Researcher: The target is an OsmC family protein from Actinomycetes: KHIYTFKFVTGAAGDTEFTPVELLLAALGGCTAVDVDVATSRHAEPTVFTVAVQGTKVDDELGNRLTDLAVTFHVTFPDGEGAERARAILPRAVKTSHDRLCTVSRTVETGTPVRATVEQA

The starting design is a 66-residue minibinder: RKLVLFPFRVPMPDGTERLIVVGFIVEDASEEEIERLARESLAIARRLAENRPDVELPSSYLIIDR

Where does it sit?

Modeller: Its second strand pairs with the target strand from Phe49 to Lys57, and its third with the target strand from Thr5 to Val9. Its side chains meet the target's loop around Phe18 and the helical surface from Val21 to Ser41. All structures and outcomes here are computed predictions, untested by experiment.

Researcher: The starting design is our baseline. What about Leu5Ala with Arg18Thr? Leu5 grazes target Phe18 and Ala26, and Arg18 brushes target Gln54, Gly55 and Thr56.

Modeller: Predicted binding is much weaker. Thr18 gains a hydrogen bond to target Thr56, but Ala5 no longer reaches target Ala26, and binder Leu3 leaves target Gly30. The longer side chains may provide more support than their light contacts suggest.

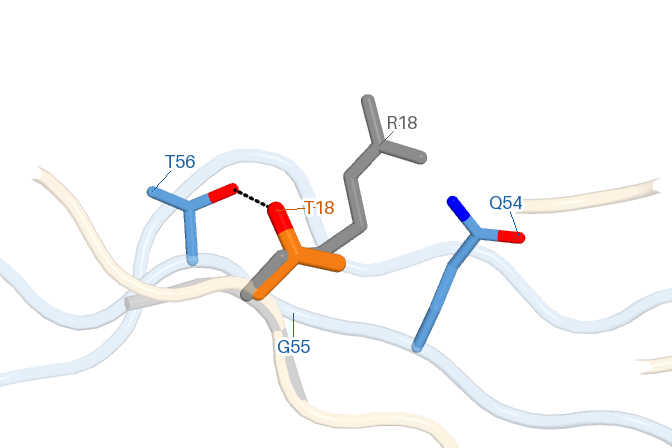
Arg18Thr, with the old side chain gray, the new one orange, and target Gln54, Gly55 and Thr56 blue. In every panel, a dashed line is a polar contact in that particular model; some don't hold up in repeat predictions, and the text doesn't count them.

Researcher: And Arg1Asn with Pro7Thr? Arg1 forms salt bridges with target Asp37 and Glu45 and a hydrogen bond to Ser41. Pro7 rests on target Phe18 and Glu22.

Modeller: That variant is predicted to bind worse. Thr7 keeps the packing and hydrogen-bonds to target Glu22, while Asn1 hardly reaches target Asp37. Losing a positive charge beside that acidic patch is a likely cost.

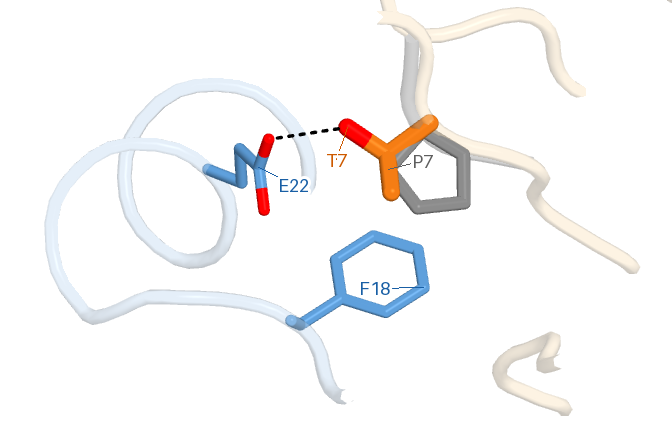
Pro7Thr beside target Phe18 and Glu22.

Researcher: What if that proline changes through Pro7Met, alongside Ser59Leu? Ser59, in a loop, hydrogen-bonds to the backbone of target Gly11 and Thr16.

Modeller: The modelled interaction gets far weaker. The binder cannot be placed reliably, so there are no new contacts to interpret. Larger side chains might crowd the target loop, but that is a guess.

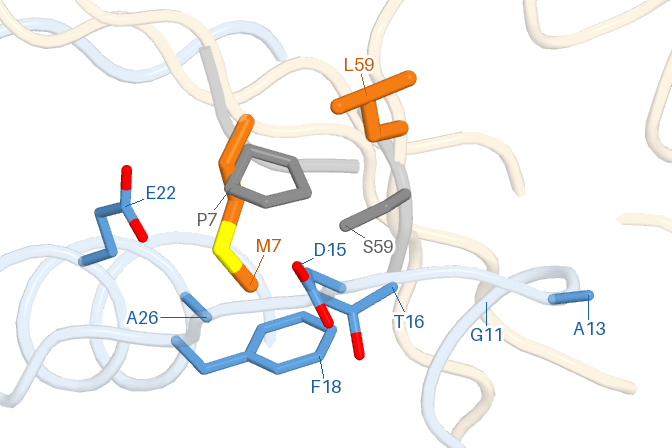
Ser59Leu and Pro7Met with target Gly11, Thr16, Phe18 and Glu22.

Researcher: How about Glu40Met with Arg66Met? Glu40, in the helix, grazes target Thr50, and the terminal Arg66 lies against target Tyr4 and Val34.

Modeller: The pair is predicted to weaken binding. Met40 has no persistent contact, and Met66 keeps target Val34 but loses Tyr4. These peripheral positions may prefer polar side chains.

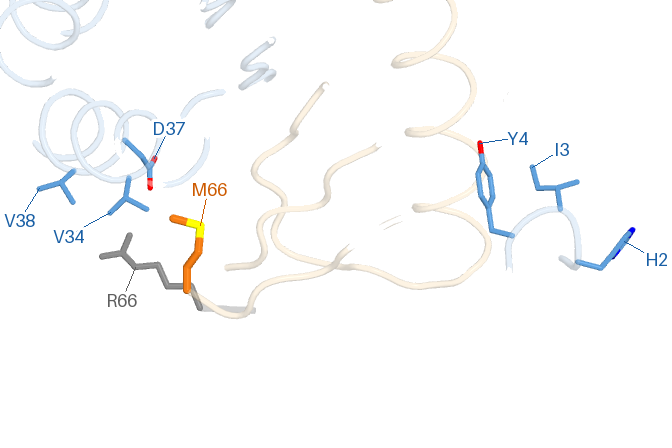
Arg66Met near target Tyr4, Val34 and Asp37.

Researcher: Consider Leu19Lys with Ile63Thr. Leu19 packs against target Val21, Leu25 and Lys57 and pairs with Gly55. Ile63 shares a backbone hydrogen bond with target Lys7.

Modeller: Predicted binding is weaker. Lys19 gains a salt bridge with target Glu22 but gives up Leu25 and Lys57. Thr63 loses the backbone bond, and binder Ile64 leaves target Tyr4. The charge pair apparently cannot repay the lost packing and pairing.

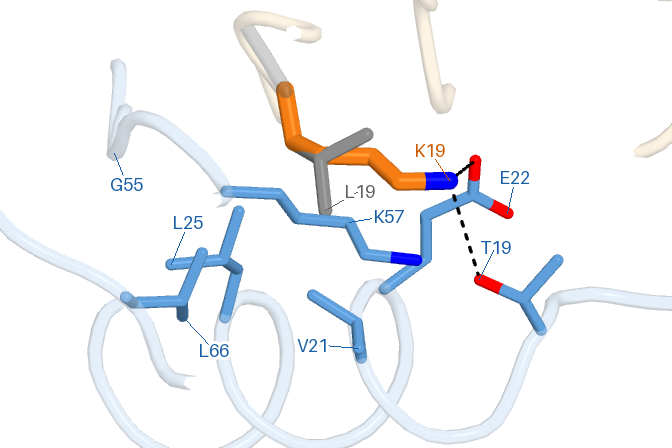
Leu19Lys among target Val21, Glu22, Leu25 and Lys57.

Researcher: What of Arg9Gln with Leu48Gln? Arg9 forms a salt bridge with target Glu22 and bonds to the target's Glu17 backbone. Leu48, in the helix, brushes target Ala52 and Gln54.

Modeller: This is predicted to be strongly deleterious. Gln9 hydrogen-bonds to target Glu22, but the salt bridge and backbone bond disappear, while Gln48 makes only light contact. Arginine's charge and reach probably matter, though a polar residue at 48 could also unsettle the binder.

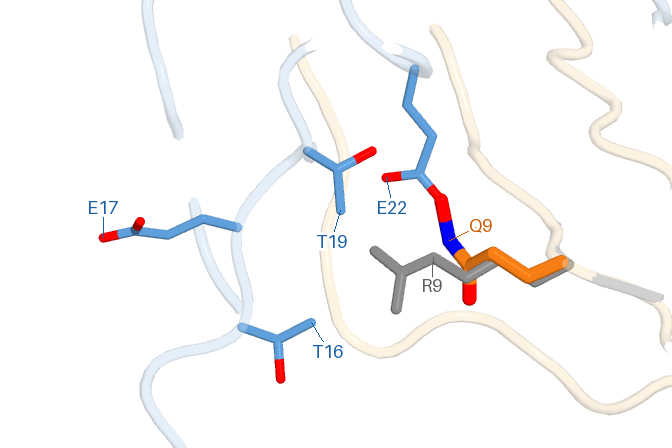
Arg9Gln near target Glu17 and Glu22.

Researcher: And Leu19Pro with Ile63Val, at the strand positions paired with target Gly55 and Lys7?

Modeller: It is predicted to bind worse. Pro19 packs against target Val21, Leu25 and Leu66 and still bonds to Gly55. However, binder Glu17 loses its backbone bond to target Lys57, as does Val63 to target Lys7. Both strand pairings may be fraying.

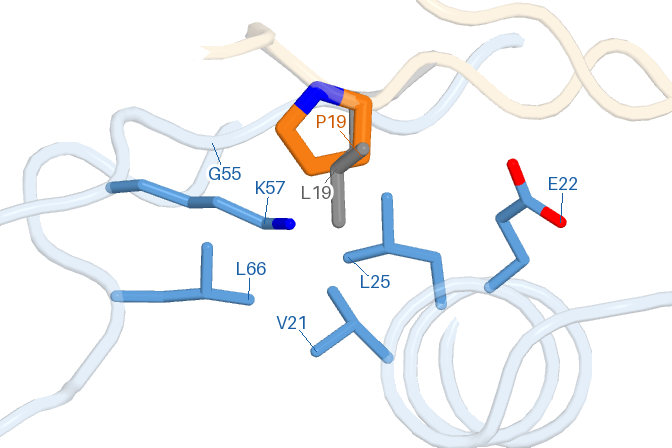
Leu19Pro among target Val21, Leu25, Lys57 and Leu66.

Researcher: What about Ser59Asn with Tyr61Asn? Ser59 bonds to the target loop, and Tyr61 both pairs with and packs against target Val9.

Modeller: The modelled interaction gets weaker. Asn59 only grazes target Glu17, and Asn61 trades target Val9 for a hydrogen bond to Thr16. Losing that hold on the target strand is a plausible cause.

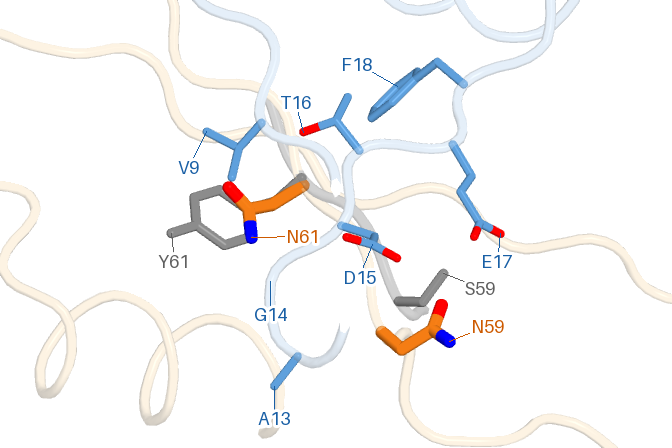
Ser59Asn and Tyr61Asn with target Val9, Thr16 and Glu17.

Researcher: How about Phe24His with Arg66Gln? Phe24, on the second strand, rests on target Thr50, and Arg66 on target Tyr4 and Val34.

Modeller: The pair is predicted to strengthen binding, and both mutations enter the baseline. His24 keeps the packing and adds a hydrogen bond to target Thr50, while Gln66 retains target Tyr4. Binder Ser59 and Ser60 gain bonds to target Glu17. A polar ring plausibly suits threonine's hydroxyl, though either mutation could be responsible.

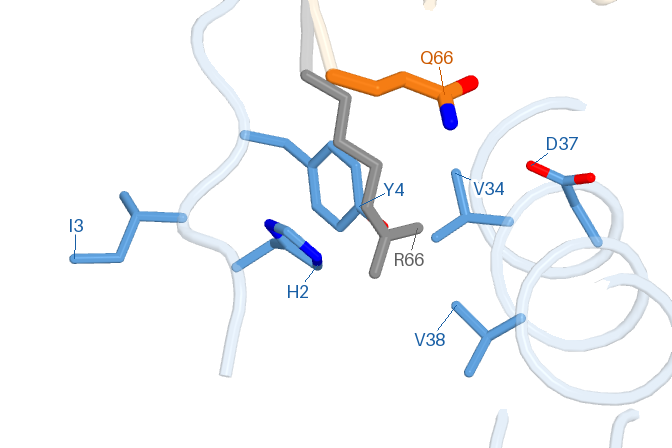
Arg66Gln near target Tyr4, Val34 and Asp37.

Researcher: From there, what about Val22Leu with Ser60Phe? Val22 skims target Thr50 to Ala52, and Ser60 bonds to the backbone of target Asp15 and Glu17.

Modeller: Predicted binding is far weaker. Leu22 packs against target Ala52, and Phe60 against target Thr10 and Thr16 to Phe18. Ser60's hydrogen bonds vanish, along with binder Ser59's bond to target Glu17. Bulk seems a poor substitute for a small hydroxyl here.

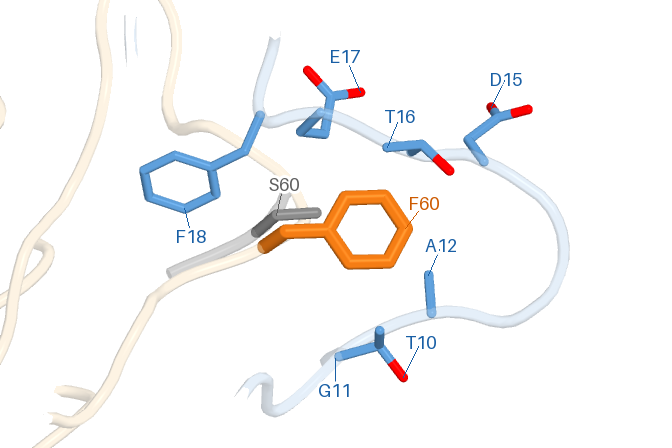
Ser60Phe beside target Thr10 and Asp15 to Phe18.

Researcher: And Ser60Pro at that same serine, with Ile34Val in the helix, where Ile34 has no lasting target contact?

Modeller: That is predicted to be deleterious. Val34 stays off the target, and Pro60 rests on target Thr16 without the serine's bonds. Binder Leu19 also loses target Leu25. Proline cannot donate a hydrogen bond, which may make it a poor partner for this loop.

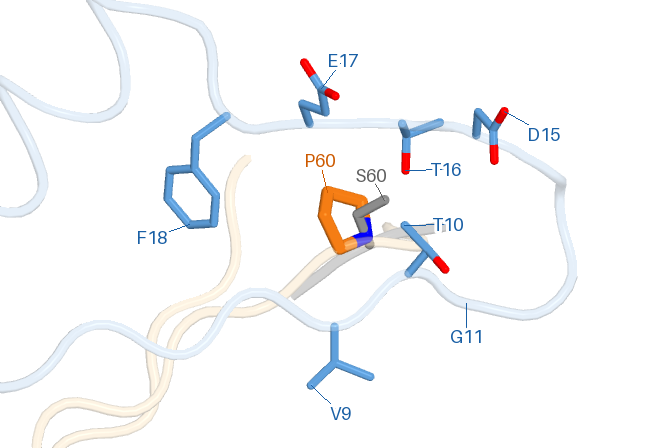
Ser60Pro beside target Asp15, Thr16 and Glu17.

Researcher: Suppose Ser60Asn comes with Val21Ala. Binder Val21 packs against target Leu25 and Ala26 and pairs with Val53.

Modeller: The variant is predicted to bind much worse. Ala21 loses target Ala26. Asn60 keeps the bond to target Glu17 and meets Phe18, but loses Asp15. Binder Arg9 also loses its bond to target Glu17 and its packing on Glu22. Underfilling against the helix and disturbing the loop could both contribute.

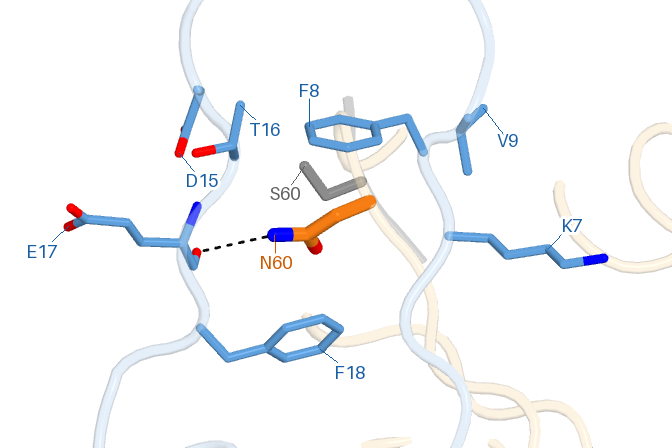
Ser60Asn near target Asp15, Glu17 and Phe18.

Researcher: What of Gly23Arg with Asp65Asn? Gly23 pairs with target Val51. Asp65 pairs with target Thr5 and forms a salt bridge with Lys7.

Modeller: The modelled interaction gets much weaker, and no trustworthy arrangement emerges. Arginine may not fit where glycine sat, and asparagine removes a charge, but no contacts are available to confirm either idea.

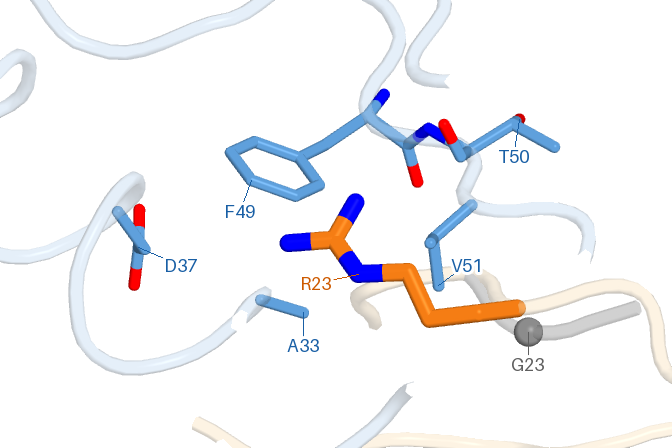
Gly23Arg, laid onto the baseline's pose, near target Ala33, Asp37, Phe49 and Val51.

Researcher: And Arg18Ala with Ile63Leu? Arg18 brushes target Gln54 to Thr56, and in this baseline Ile63 only grazes target Lys7 and Phe8.

Modeller: They are predicted to weaken binding greatly. Leu63 gains packing and a backbone bond with target Lys7, but binder Leu19 loses target Leu25, and binder Ser60 its bond to target Glu17. These contacts don't readily explain so large a drop.

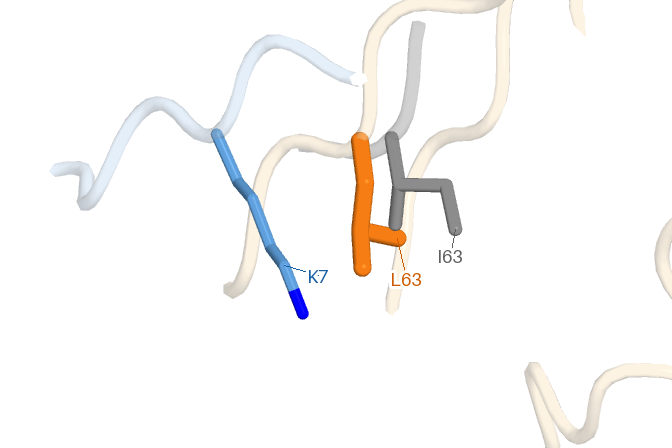
Ile63Leu beside target Lys7.

Researcher: How about Arg18His at that lightly touching position, with Pro7Leu over target Phe18 and Glu22?

Modeller: Predicted binding is much weaker. Leu7 keeps both partners, and His18 hydrogen-bonds to target Gln54 and Thr56. Yet binder Leu19 loses target Val21, and binder Val21 loses target Ala26. As with Thr18, the new bonds may come at the expense of seating against the helix.

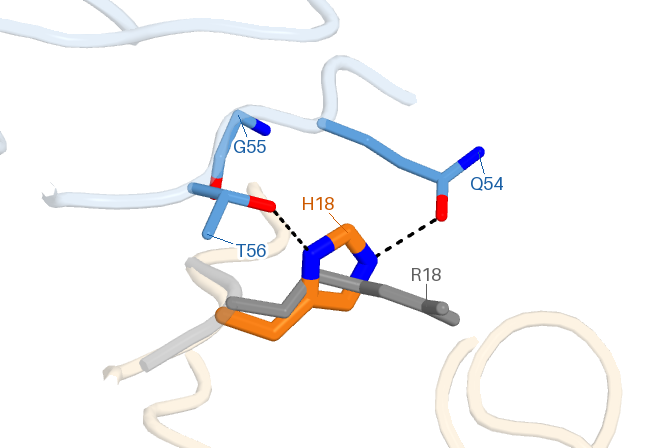
Arg18His beside target Gln54, Gly55 and Thr56.

Researcher: Consider Ile20Leu with Ser59Ala. Ile20 skims target Val53 and Gln54, while Ser59 bonds to target Gly11, Asp15 and Glu17.

Modeller: This is predicted to be about neutral, so the baseline stays. Leu20 packs against target Gln54, and Ala59 exchanges the hydrogen bonds for packing on target Thr16. Either those bonds are dispensable or the new packing offsets them.

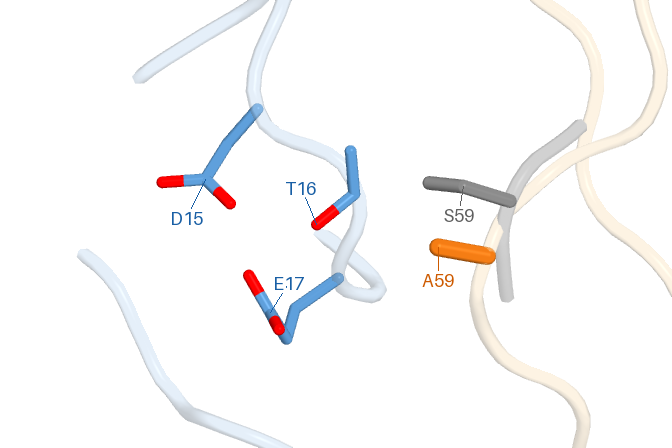
Ser59Ala beside target Asp15, Thr16 and Glu17.

Researcher: What about Val21Ile with Val22Thr? The first valine sits on target Leu25 and Ala26, and the second skims target Thr50 to Ala52.

Modeller: The variant is predicted to bind worse. Ile21 keeps its contacts and adds target Glu22, Thr22 remains marginal, and binder Ser59 loses its bond to target Glu17. The contacts offer no clear explanation.

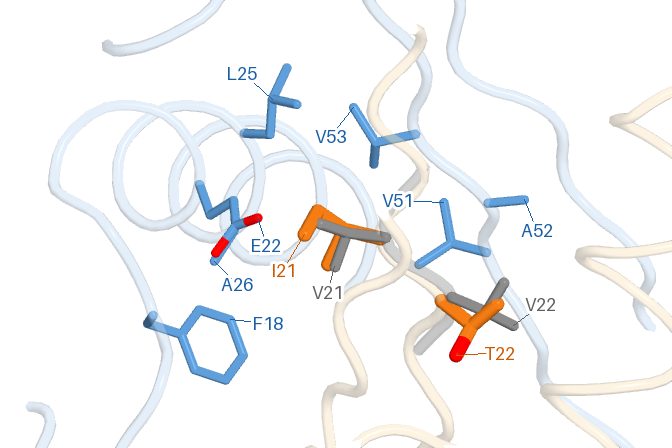
Val21Ile and Val22Thr with target Glu22, Leu25, Ala26 and Ala52.

Researcher: And Ile20Thr with Leu62Asp? Ile20 lightly touches target Val53 and Gln54, and Leu62 lies against target Phe8 and Phe18.

Modeller: The modelled interaction gets weaker. Thr20 packs against target Gln54, but Asp62 holds no stable contact. The binder shifts, bringing its Arg1 to target His2, Ile3 and Tyr4. A carboxylate probably fits poorly against the aromatic patch.

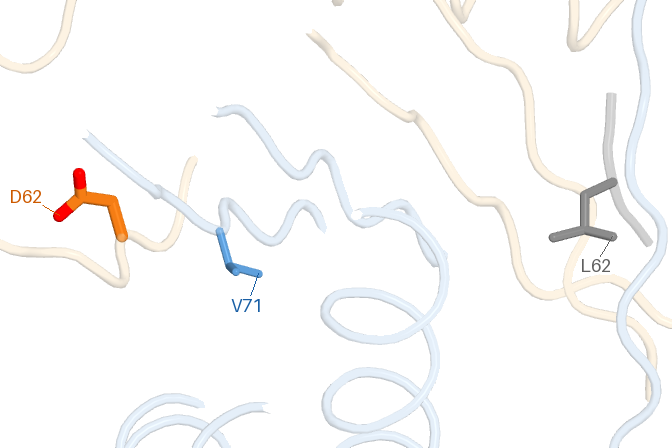
Leu62Asp, with the old binder laid onto the new pose and target Val71 drawn.

Researcher: What of Ile25Met with Glu27Arg? Ile25 packs against target Ala33, Asp37 and Phe49 and pairs with Phe49. Glu27, in a loop, sits near target Glu45.

Modeller: The pair is predicted to be beneficial and joins the baseline. Met25 keeps the same contacts, while Arg27 forms a salt bridge with target Glu45. Turning repulsion into attraction is the likeliest reason, although methionine's share cannot be separated.

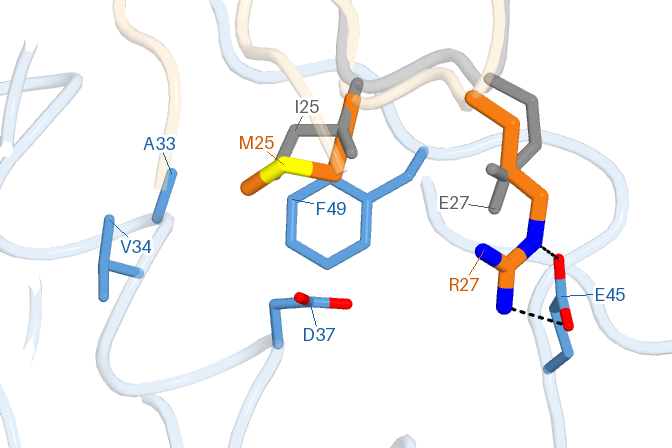
Ile25Met and Glu27Arg with target Ala33, Asp37, Glu45 and Phe49.

Researcher: Which design is best overall?

Modeller: The one carrying Phe24His, Ile25Met, Glu27Arg and Arg66Gln. Its interface is confidently modelled, and it is predicted to bind far better than the start: RKLVLFPFRVPMPDGTERLIVVGHMVRDASEEEIERLARESLAIARRLAENRPDVELPSSYLIIDQ

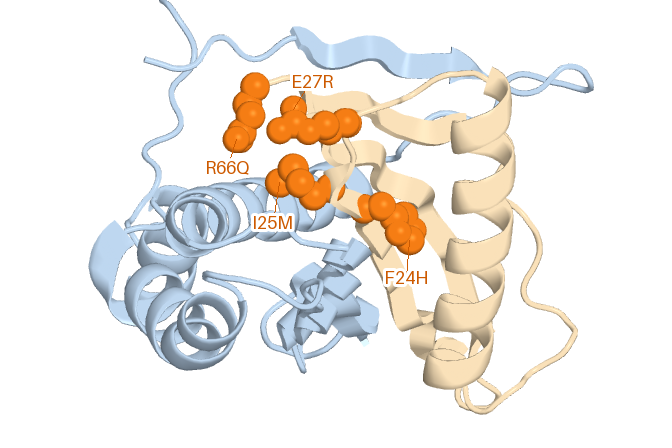
The final complex, with the target pale blue, the binder pale orange and the changed side chains as orange spheres.

Researcher: So what does this target want from a binder?

Modeller: Mutations come in pairs here, so single-position preferences are inferences. The predictions favor backbone pairing along both target strands, through binder positions 17 to 25 and 61 to 65. They favor hydrophobic support as well: binder Leu19, Val21 and Met25 against the target's helical surface, and binder Pro7, Leu62 and Ile64 against its aromatic residues.

They also favor arginines at binder positions 1, 9 and 27, facing the target's acidic residues, a small hydrogen-bond donor at 60, and possibly a polar ring at 24 and glutamine at 66. Binder Gly23 and Arg18 look worth keeping, the latter despite its sparse contacts.

They disfavor bulk at binder positions 23, 59 and 60, charge at 19 or 62, and an acid beside target Glu45. An added contact seldom improves predicted binding when existing packing or strand pairing is lost with it.